# Nanobody variants against Clostridium ribose 5-phosphate isomerase

Target, ribose 5-phosphate isomerase from Clostridium: MNYFTNSKYENIIKLLCKYKGLSEYEIIKIMGDNECRYLLFLLLRKYNCIEIENLKKDFNINDYEGICNNIEEAEKKLLLNKKIRDMFFEAGEILDNIK

Starting nanobody, numbered sequentially along the chain: AVQLQASGGGFVQPGGSLRLSCAASGFTIDLSNMGWFRQAPGKEREFVSAISFRKGITYYADSVKGRFTISRDNSKNTVYLQMNSLRAEDTATYYCARQLVALPGVPITVALVAVWGQGTQVTVSS

Predicted starting complex, target first:
Amino acid sequence: MNYFTNSKYENIIKLLCKYKGLSEYEIIKIMGDNECRYLLFLLLRKYNCIEIENLKKDFNINDYEGICNNIEEAEKKLLLNKKIRDMFFEAGEILDNIK
Amino acid sequence: AVQLQASGGGFVQPGGSLRLSCAASGFTIDLSNMGWFRQAPGKEREFVSAISFRKGITYYADSVKGRFTISRDNSKNTVYLQMNSLRAEDTATYYCARQLVALPGVPITVALVAVWGQGTQVTVSS
């Protein structure tokens, strides 16, 4: 099926876990850290990995409106917060260089 | 691969109209802010118009406001730019863009573009 799409999703989560010292069993905590949450949605959109089944399972986001709310909030931070902007572009460079 | 294909450019007399199309592939535009930029020879690429992913809020550069209309058709994965009352100053290569943000009152710059399309030439002359 689409192995690269799944690989990108997993790689985004692994990178965010690395940034915050989270294990693979603690990924739900990404939603409790605003910087991580903003980066999650910006990166998932960038790499076309937004799938409701995955977000429901891993992050308890159950509808399209919740997805849109998170993206919209993250866009404001991307514009207004240099740290989040720098991390987003750095993450993009890292993710683009993964096989 | 993510691609944006702009088309619909051409030669037109001042006061005329053109409609540009931008077909996206490799992603669906429904969660993306989409926009148009243009670049005249020897000038920097400049913002023309954008449409937000949420609620379809539209933004325009002052120089085109009232003359240009951006729209989207998510079922065709395509963004449009209707250009009316064209002027010589509108002559440029027009680029479709997938934008990182589209927020009210905030200047949209080339640095906030995630994906560029290939350009389509618009030439307005007598």

All structures and binding outcomes here were computed, and none was measured.

## Step 1: Arg54 to Asn

In the starting nanobody, the first template, Arg54 of CDR2 formed salt bridges with the target's Glu65 and Glu72, hydrogen-bonded to Asn69 and lay against Cys68. Swapping it for Asn left the rank about level, and the template stayed. Asn54 kept just a hydrogen bond to Glu72, suggesting that the salt bridges added little net benefit.

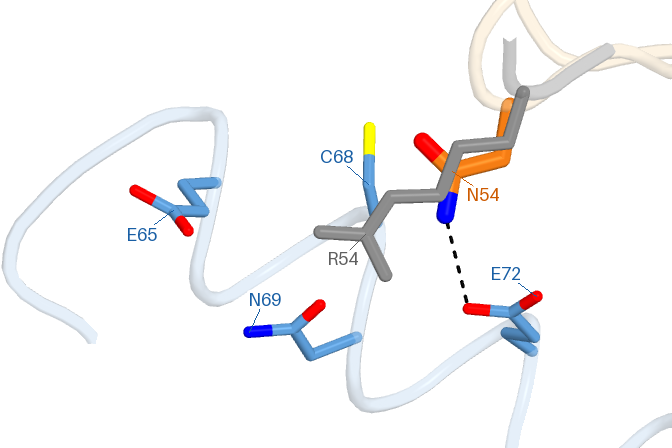
Arg54 to Asn near target Glu65, Cys68, Asn69 and Glu72, with the old side chain gray, the new orange and the target blue. Each close-up shows one of several predicted models, with close polar atoms joined by dashes; the text goes by what most predictions agree on, which may be fewer bonds.

## Step 2: Asn33 to Lys, Leu103 to Gln

The binder's Asn33, in CDR1, hydrogen-bonded to target Glu75, while Leu103, in CDR3, rested on target Lys76 and Leu79. With Lys and Gln there, the variant ranked far lower. It could not be placed reliably on the target, so neither swap could be singled out.

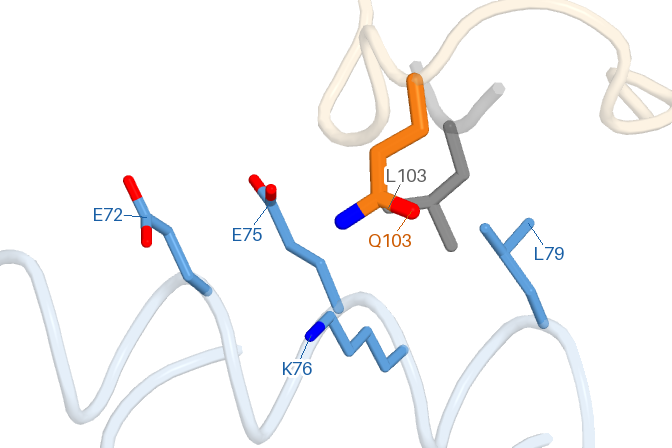
Leu103 to Gln beside target Glu75, Lys76 and Leu79.

## Step 3: Asn33 to Arg, Arg54 to Asn, Arg98 to Lys

Binder residues Asn33 and Arg54 engaged the target's glutamates, and Arg98 of CDR3 hydrogen-bonded to target Asn48 and the Arg45 backbone. The calculation strongly disfavored the triple swap and gave no dependable complex. Since Asn54 alone had been tolerated, the other swaps were likelier causes.

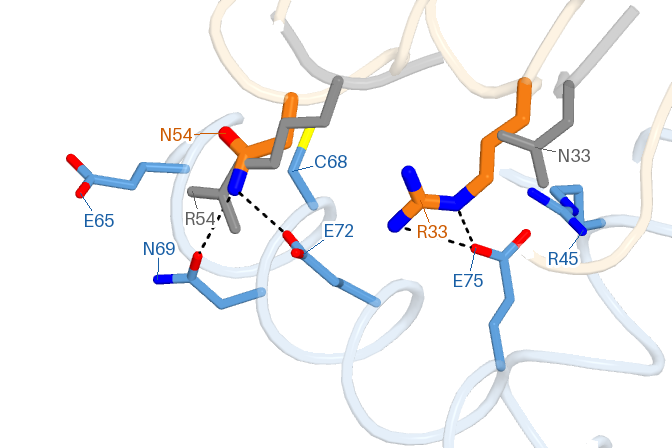
Arg54 to Asn and Asn33 to Arg near target Glu65, Glu72 and Glu75.

## Step 4: Ala102 to Val

Ala102 of CDR3 only grazed target Glu75. Valine made no appreciable difference in silico and was not kept. It found no stable contact, so its extra bulk apparently went unused.

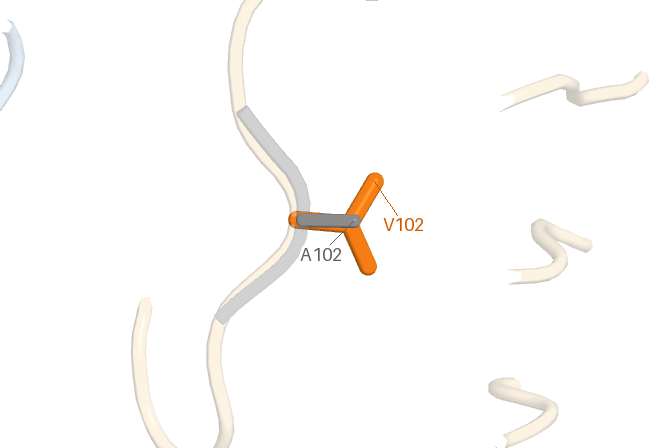
Ala102 to Val, with no target residue near enough to draw.

## Step 5: Val101 to Lys

Val101 of CDR3 sat against target Glu75 and Leu79. The Lys variant was predicted to bind far more weakly, and its position on the target was uncertain. Despite the nearby glutamate, a long, charged side chain probably fitted poorly where a compact, nonpolar one had met Leu79.

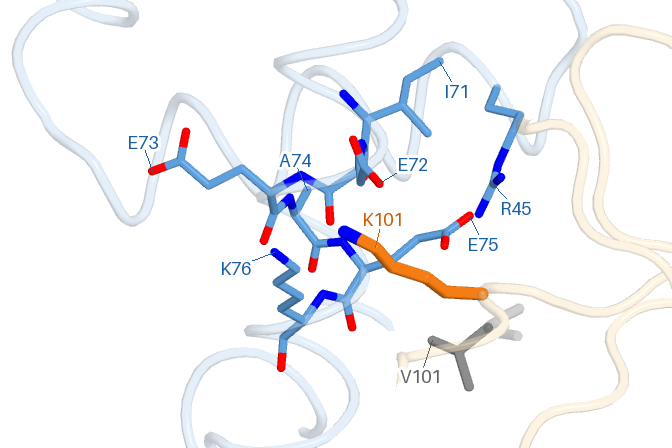
Val101 to Lys, laid onto the template's pose, near target Glu72, Glu75 and Lys76.

## Step 6: Gly26 to Arg, Arg98 to Tyr

The backbone of Gly26, in CDR1, hydrogen-bonded to target Asn48, as did binder Arg98, which also held the target's Arg45 backbone. Swapping both had a negative predicted effect. Arg26 and Tyr98 merely brushed the target. Although some contacts formed elsewhere, binder Leu100 lost its hold on target Arg45, Phe88 and Phe89, suggesting that CDR3 had shifted.

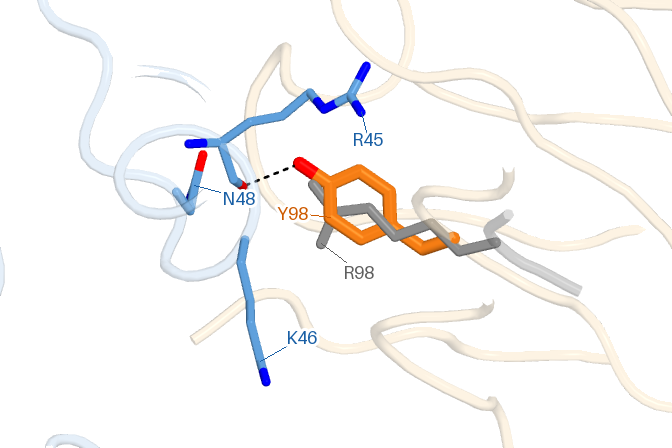
Arg98 to Tyr beside target Arg45, Lys46 and Asn48.

## Step 7: Phe53 to Ile

Phe53 of CDR2 lay along a target helix, touching Cys68, Ile71, Glu72 and Glu75. Isoleucine ranked far lower, with no trustworthy binding mode. Hydrophobicity alone seemed insufficient, perhaps because a branched chain cannot cover the helix as a flat ring does.

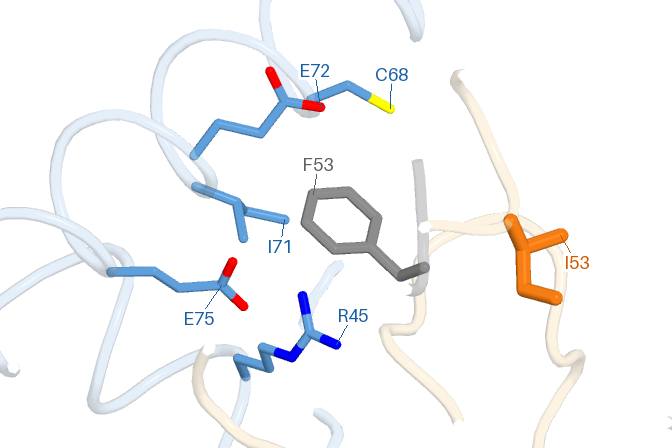
Phe53 to Ile against target Cys68, Ile71, Glu72 and Glu75.

## Step 8: Leu31 to Val, Arg54 to Lys, Leu112 to Ile

Leu31 of CDR1 nestled among target Ile50, Tyr64 and Ile71. Binder Arg54 paired with target Glu65 and Glu72, and Leu112 of CDR3 skimmed target Leu79. The three swaps together underperformed badly in silico, leaving the complex unresolved. Shortening residue 31 may have opened a hydrophobic gap, but that swap was not tested alone.

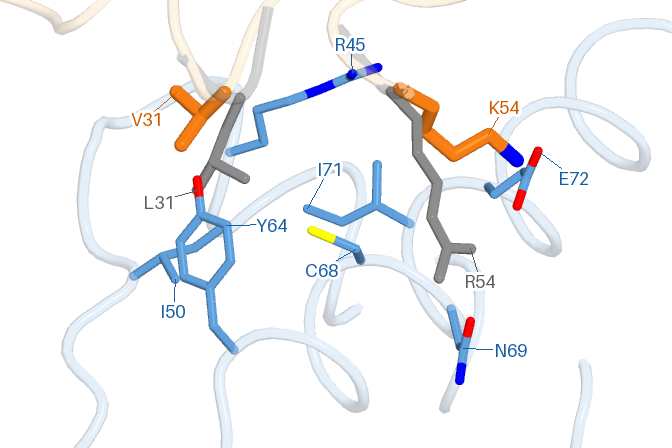
Leu31 to Val and Arg54 to Lys, laid onto the template's pose, near target Ile50, Tyr64, Ile71 and Glu72.

## Step 9: Asp30 to Trp, Asn33 to Asp

In CDR1, Asp30 hydrogen-bonded to target Tyr64, and Asn33 to target Glu75. The double swap was heavily disfavored by the calculation, which settled on no clear arrangement. Asp33 could have repelled Glu75, and the bulky Trp30 may also have interfered.

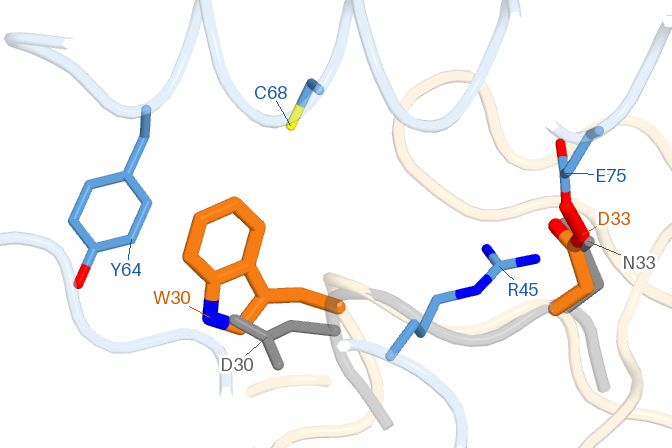
Asn33 to Asp and Asp30 to Trp near target Arg45, Tyr64 and Glu75.

## Step 10: Ala114 to Asp

Ala114 of CDR3 had no lasting contact with the target. The Asp variant was predicted to bind far more tightly and became the template. Asp114 formed a salt bridge with target Lys46, the likely source of the gain. Binder Phe27 also met target Asn48, and binder Arg98 moved its hydrogen bond from the backbone of Arg45 to that of Lys46.

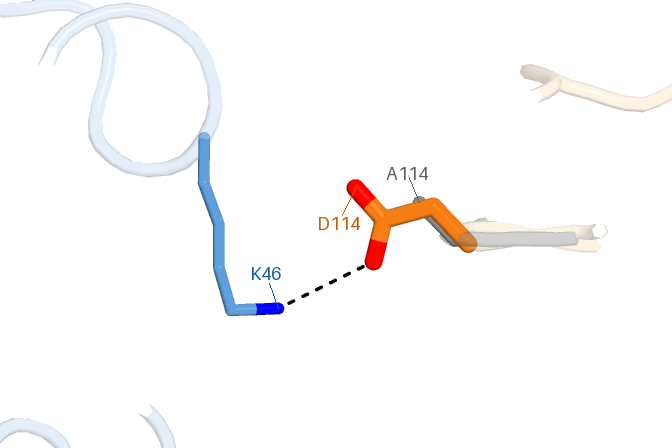
Ala114 to Asp beside target Lys46.

## Step 11: Leu31 to Phe, Gly56 to Ser, Leu100 to Asn

Binder Leu31 touched target Ile50, Tyr64 and Ile71, binder Leu100 touched target Leu78, Phe88 and Phe89, and Gly56 of CDR2 had no steady partner. The combination ranked higher, and all three swaps entered the template.

Phe31 extended its packing to target Arg45, Ile67 and Cys68. Asn100 gave up Phe89, Ser56 stayed unengaged, and positions 31 and 100 both kept backbone hydrogen bonds to Arg45. Fuller packing by the ring plausibly outweighed losses such as binder Asp30's bond to Tyr64, though no variant isolated it.

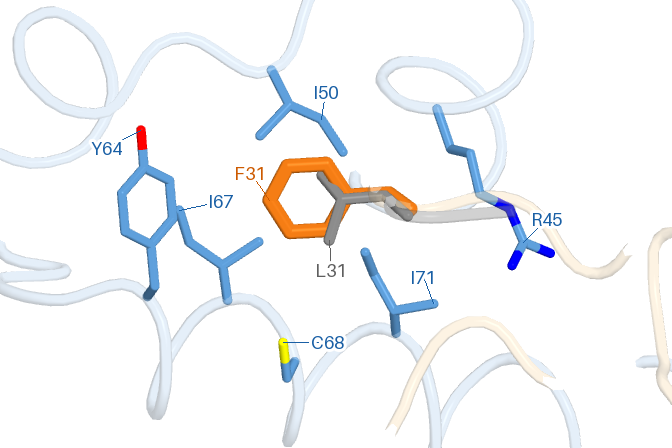
Leu31 to Phe among target Ile50, Tyr64, Ile67 and Ile71.

## Step 12: Ser32 to Trp, Asn33 to Arg, Leu103 to Val

Ser32 of CDR1 lightly touched target Arg45, binder Asn33 bonded to target Glu75, and binder Leu103 leaned on target Leu79. The predicted effect of these swaps was strongly negative. Trp32 met target Arg45 and Lys46, and Val103 met Lys76 and Leu79, but Arg33 found no partner. Binder Arg98 also lost its bond to Lys46, so the added packing apparently could not replace the missing hydrogen bonds.

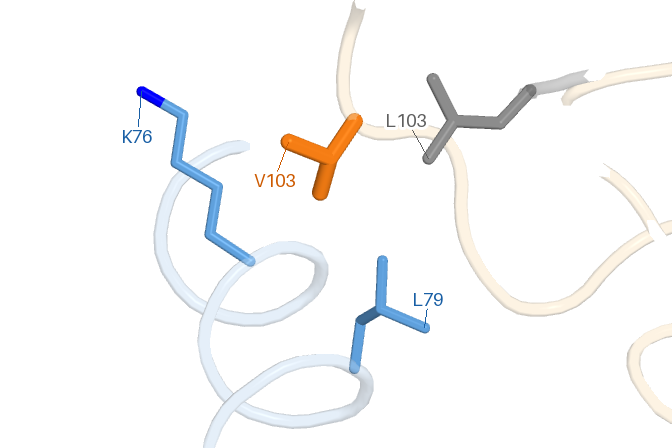
Leu103 to Val near target Lys76 and Leu79, with the old binder laid onto the new pose.

## Step 13: Phe53 to Glu, Val101 to Lys

Binder Phe53 covered target Cys68, Ile71 and Glu72, and binder Val101 covered target Glu75 and Leu79. With charges at both positions, the design ranked far lower and yielded no credible complex. As in steps 5 and 7, disturbed nonpolar packing was a likely cause.

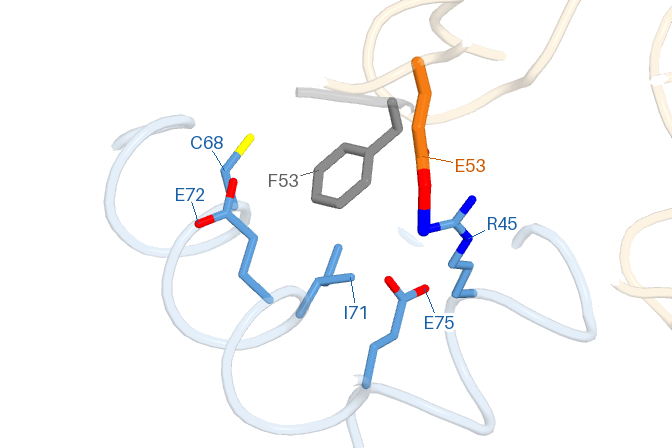
Phe53 to Glu near target Cys68, Ile71, Glu72 and Glu75.

## Step 14: Asn100 to Tyr, Val101 to Asn, Leu112 to Tyr

These CDR3 residues shared a stretch of target surface: Asn100 touched Leu78 and Phe88, Val101 touched Glu75 and Leu79, and Leu112 touched Leu78 and Phe89. The variant greatly underperformed in silico. Tyr100 reached Phe89 but lost the backbone bond to target Arg45, Asn101 kept only Leu79, and Tyr112 moved to target Leu79 and Arg85. Two large rings and a polar residue at 101 may have unseated the loop.

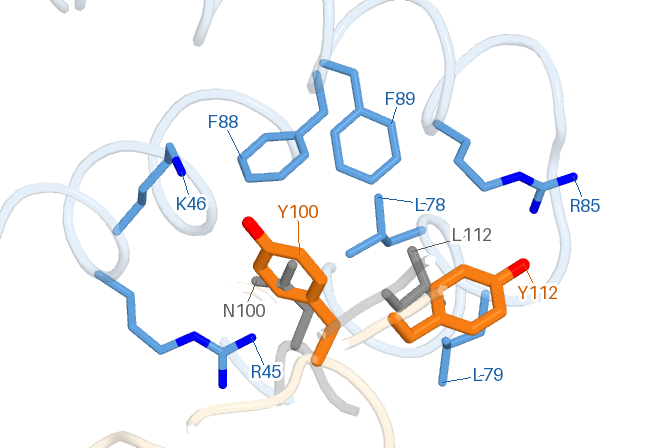
Asn100 to Tyr and Leu112 to Tyr near target Leu78, Leu79, Arg85, Phe88 and Phe89.

## Step 15: Ser32 to Gln, Arg54 to His

Binder Ser32 scarcely reached target Arg45, while binder Arg54 formed salt bridges with target Glu65 and Glu72. The calculation favored this pair of swaps, and both joined the template.

Gln32 lay against Arg45 and hydrogen-bonded to its backbone, and His54 hydrogen-bonded to both glutamates. Binder Thr28 gained a backbone bond to target Asn48, while binder Phe31 left target Cys68. Glutamine's longer reach may have helped, and position 54 again seemed not to need salt bridges, but the two contributions were not separated.

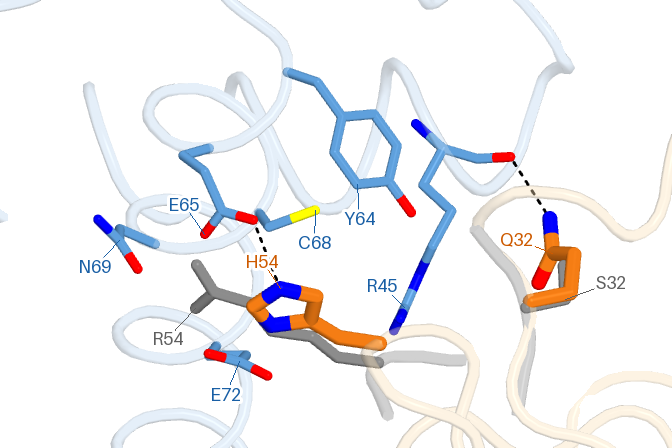
Arg54 to His and Ser32 to Gln near target Arg45, Glu65 and Glu72.

## Step 16: Ala111 to Met

Ala111 of CDR3 made glancing contact with target Phe89. Methionine ranked about the same, so the template was unchanged. Its contact remained just as faint, as might be expected at the rim of an interface.

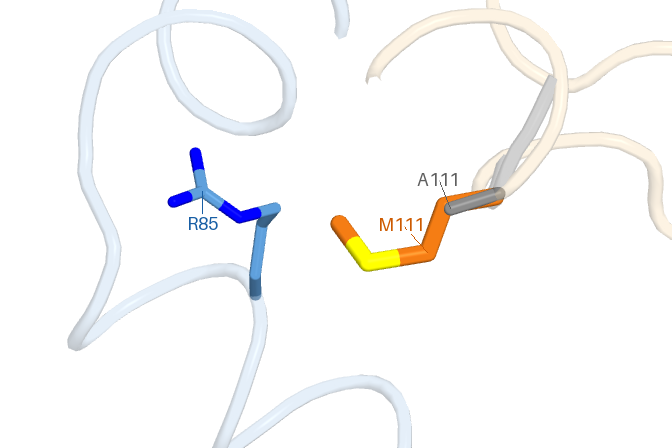
Ala111 to Met near target Arg85.

## Step 17: Phe27 to Ser, Thr28 to Ser, Asn100 to Arg

Phe27 and Thr28 of CDR1 both engaged target Asn48, and binder Asn100 rested on target Leu78 and Phe88. This variant was predicted to bind more weakly. Ser27 still touched Asn48, but Ser28 lost the backbone bond to it, and Arg100 traded Phe88 for Phe89. Either the lost bond or a charge beside hydrophobic residues could have been responsible.

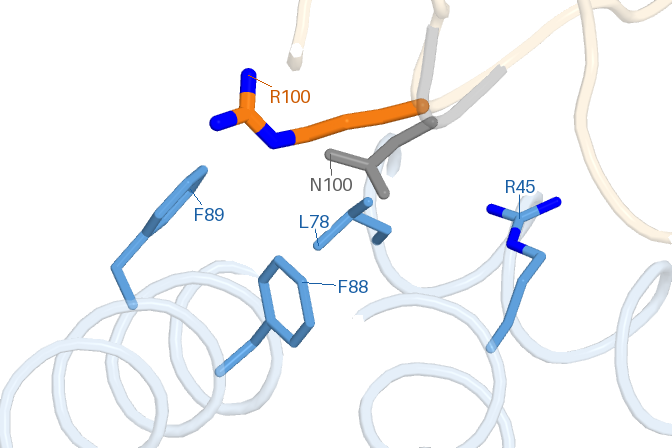
Asn100 to Arg near target Arg45, Leu78, Phe88 and Phe89.

## Step 18: Asn33 to Asp

Binder Asn33 still hydrogen-bonded to target Glu75. Changing it alone to Asp had a large negative predicted effect. Asp33 gained a salt bridge with target Arg45 but sat close to the negative Glu75, and CDR3 packing shifted. Because Asn and Asp are nearly the same shape, charge repulsion and the loss of a hydrogen-bond donor were the likely causes.

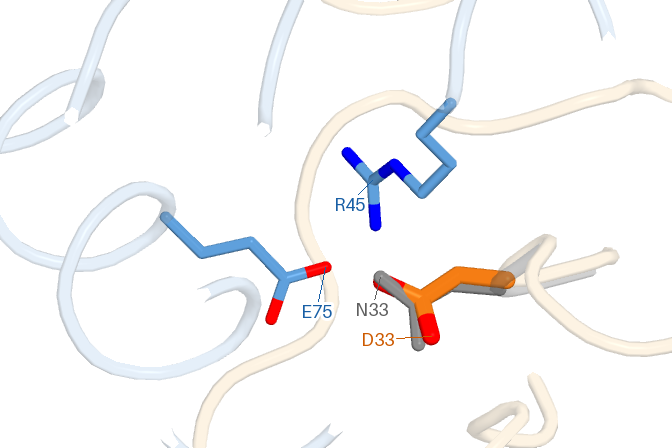
Asn33 to Asp near target Arg45 and Glu75.

## Step 19: Phe53 to Leu, Thr109 to Ile, Leu112 to Tyr

Binder Phe53 lay on target Cys68, Ile71 and Glu72. In CDR3, Thr109 grazed target Leu79, and Leu112 contacted Leu78, Leu79 and Phe89. The triple swap ranked far lower. Leu53 lost Glu72, Ile109 made no stable contact, and Tyr112 again turned toward target Arg85. Binder Phe31 also released target Arg45. The pattern echoed steps 7 and 14, casting suspicion on positions 53 and 112.

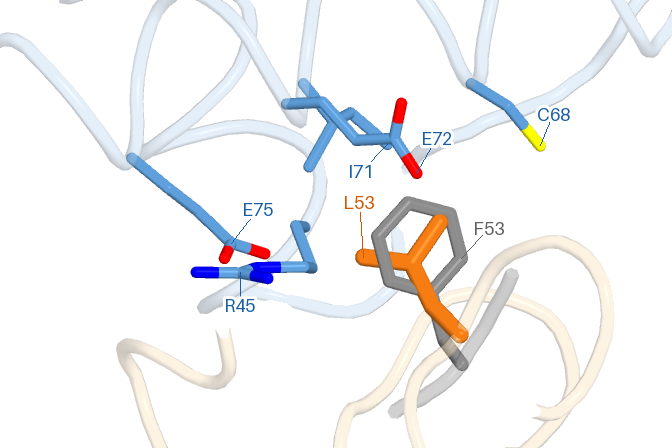
Phe53 to Leu against target Cys68, Ile71, Glu72 and Glu75.

## The final design

The best design was the template from step 15, which ranked far higher than the start and had a confidently predicted interface. It carried Leu31 to Phe, Ser32 to Gln, Arg54 to His, Gly56 to Ser, Leu100 to Asn and Ala114 to Asp.

Final sequence: AVQLQASGGGFVQPGGSLRLSCAASGFTIDFQNMGWFRQAPGKEREFVSAISFHKSITYYADSVKGRFTISRDNSKNTVYLQMNSLRAEDTATYYCARQNVALPGVPITVALVDVWGQGTQVTVSS

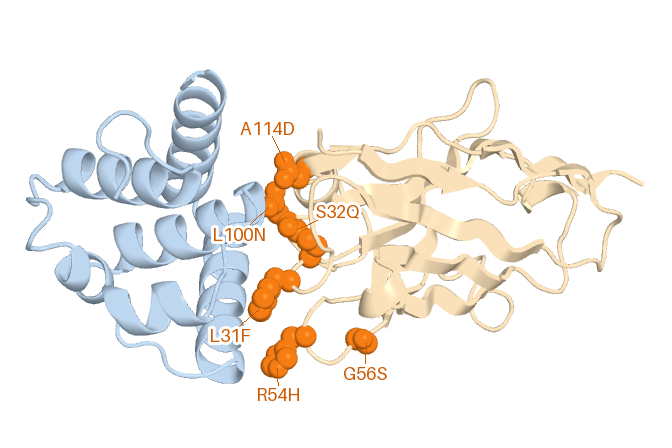
The final complex, with the target pale blue, the binder pale orange and side chains that differ from the start as orange spheres.

## What this target wants from a binder

The predictions favored nonpolar cover for the target's helices: aromatic rings at binder positions 31 and 53 around target Ile71, and Val101 and Leu112 near target Leu79. The clearest single gain came from an acid at binder position 114, facing target Lys46.

They also favored hydrogen bonds from binder Asn33 to target Glu75, and from binder Thr28, Gln32, Arg98 and the backbones at 31 and 100 to the target's Arg45 to Asn48 stretch. Binder position 54 accepted Arg, Asn or His, each able to bond with target Glu72, while modestly larger residues at binder positions 102 and 111 changed little.

Single swaps argued against Asp at 33, Ile at 53 and Lys at 101. Combined swaps argued, less directly, against basic residues at 33, other nonaromatic residues at 53, Tyr at 112 and replacing Arg98. A new salt bridge was favored where it engaged an idle position, but not where it cost a hydrogen bond and brought like charges together.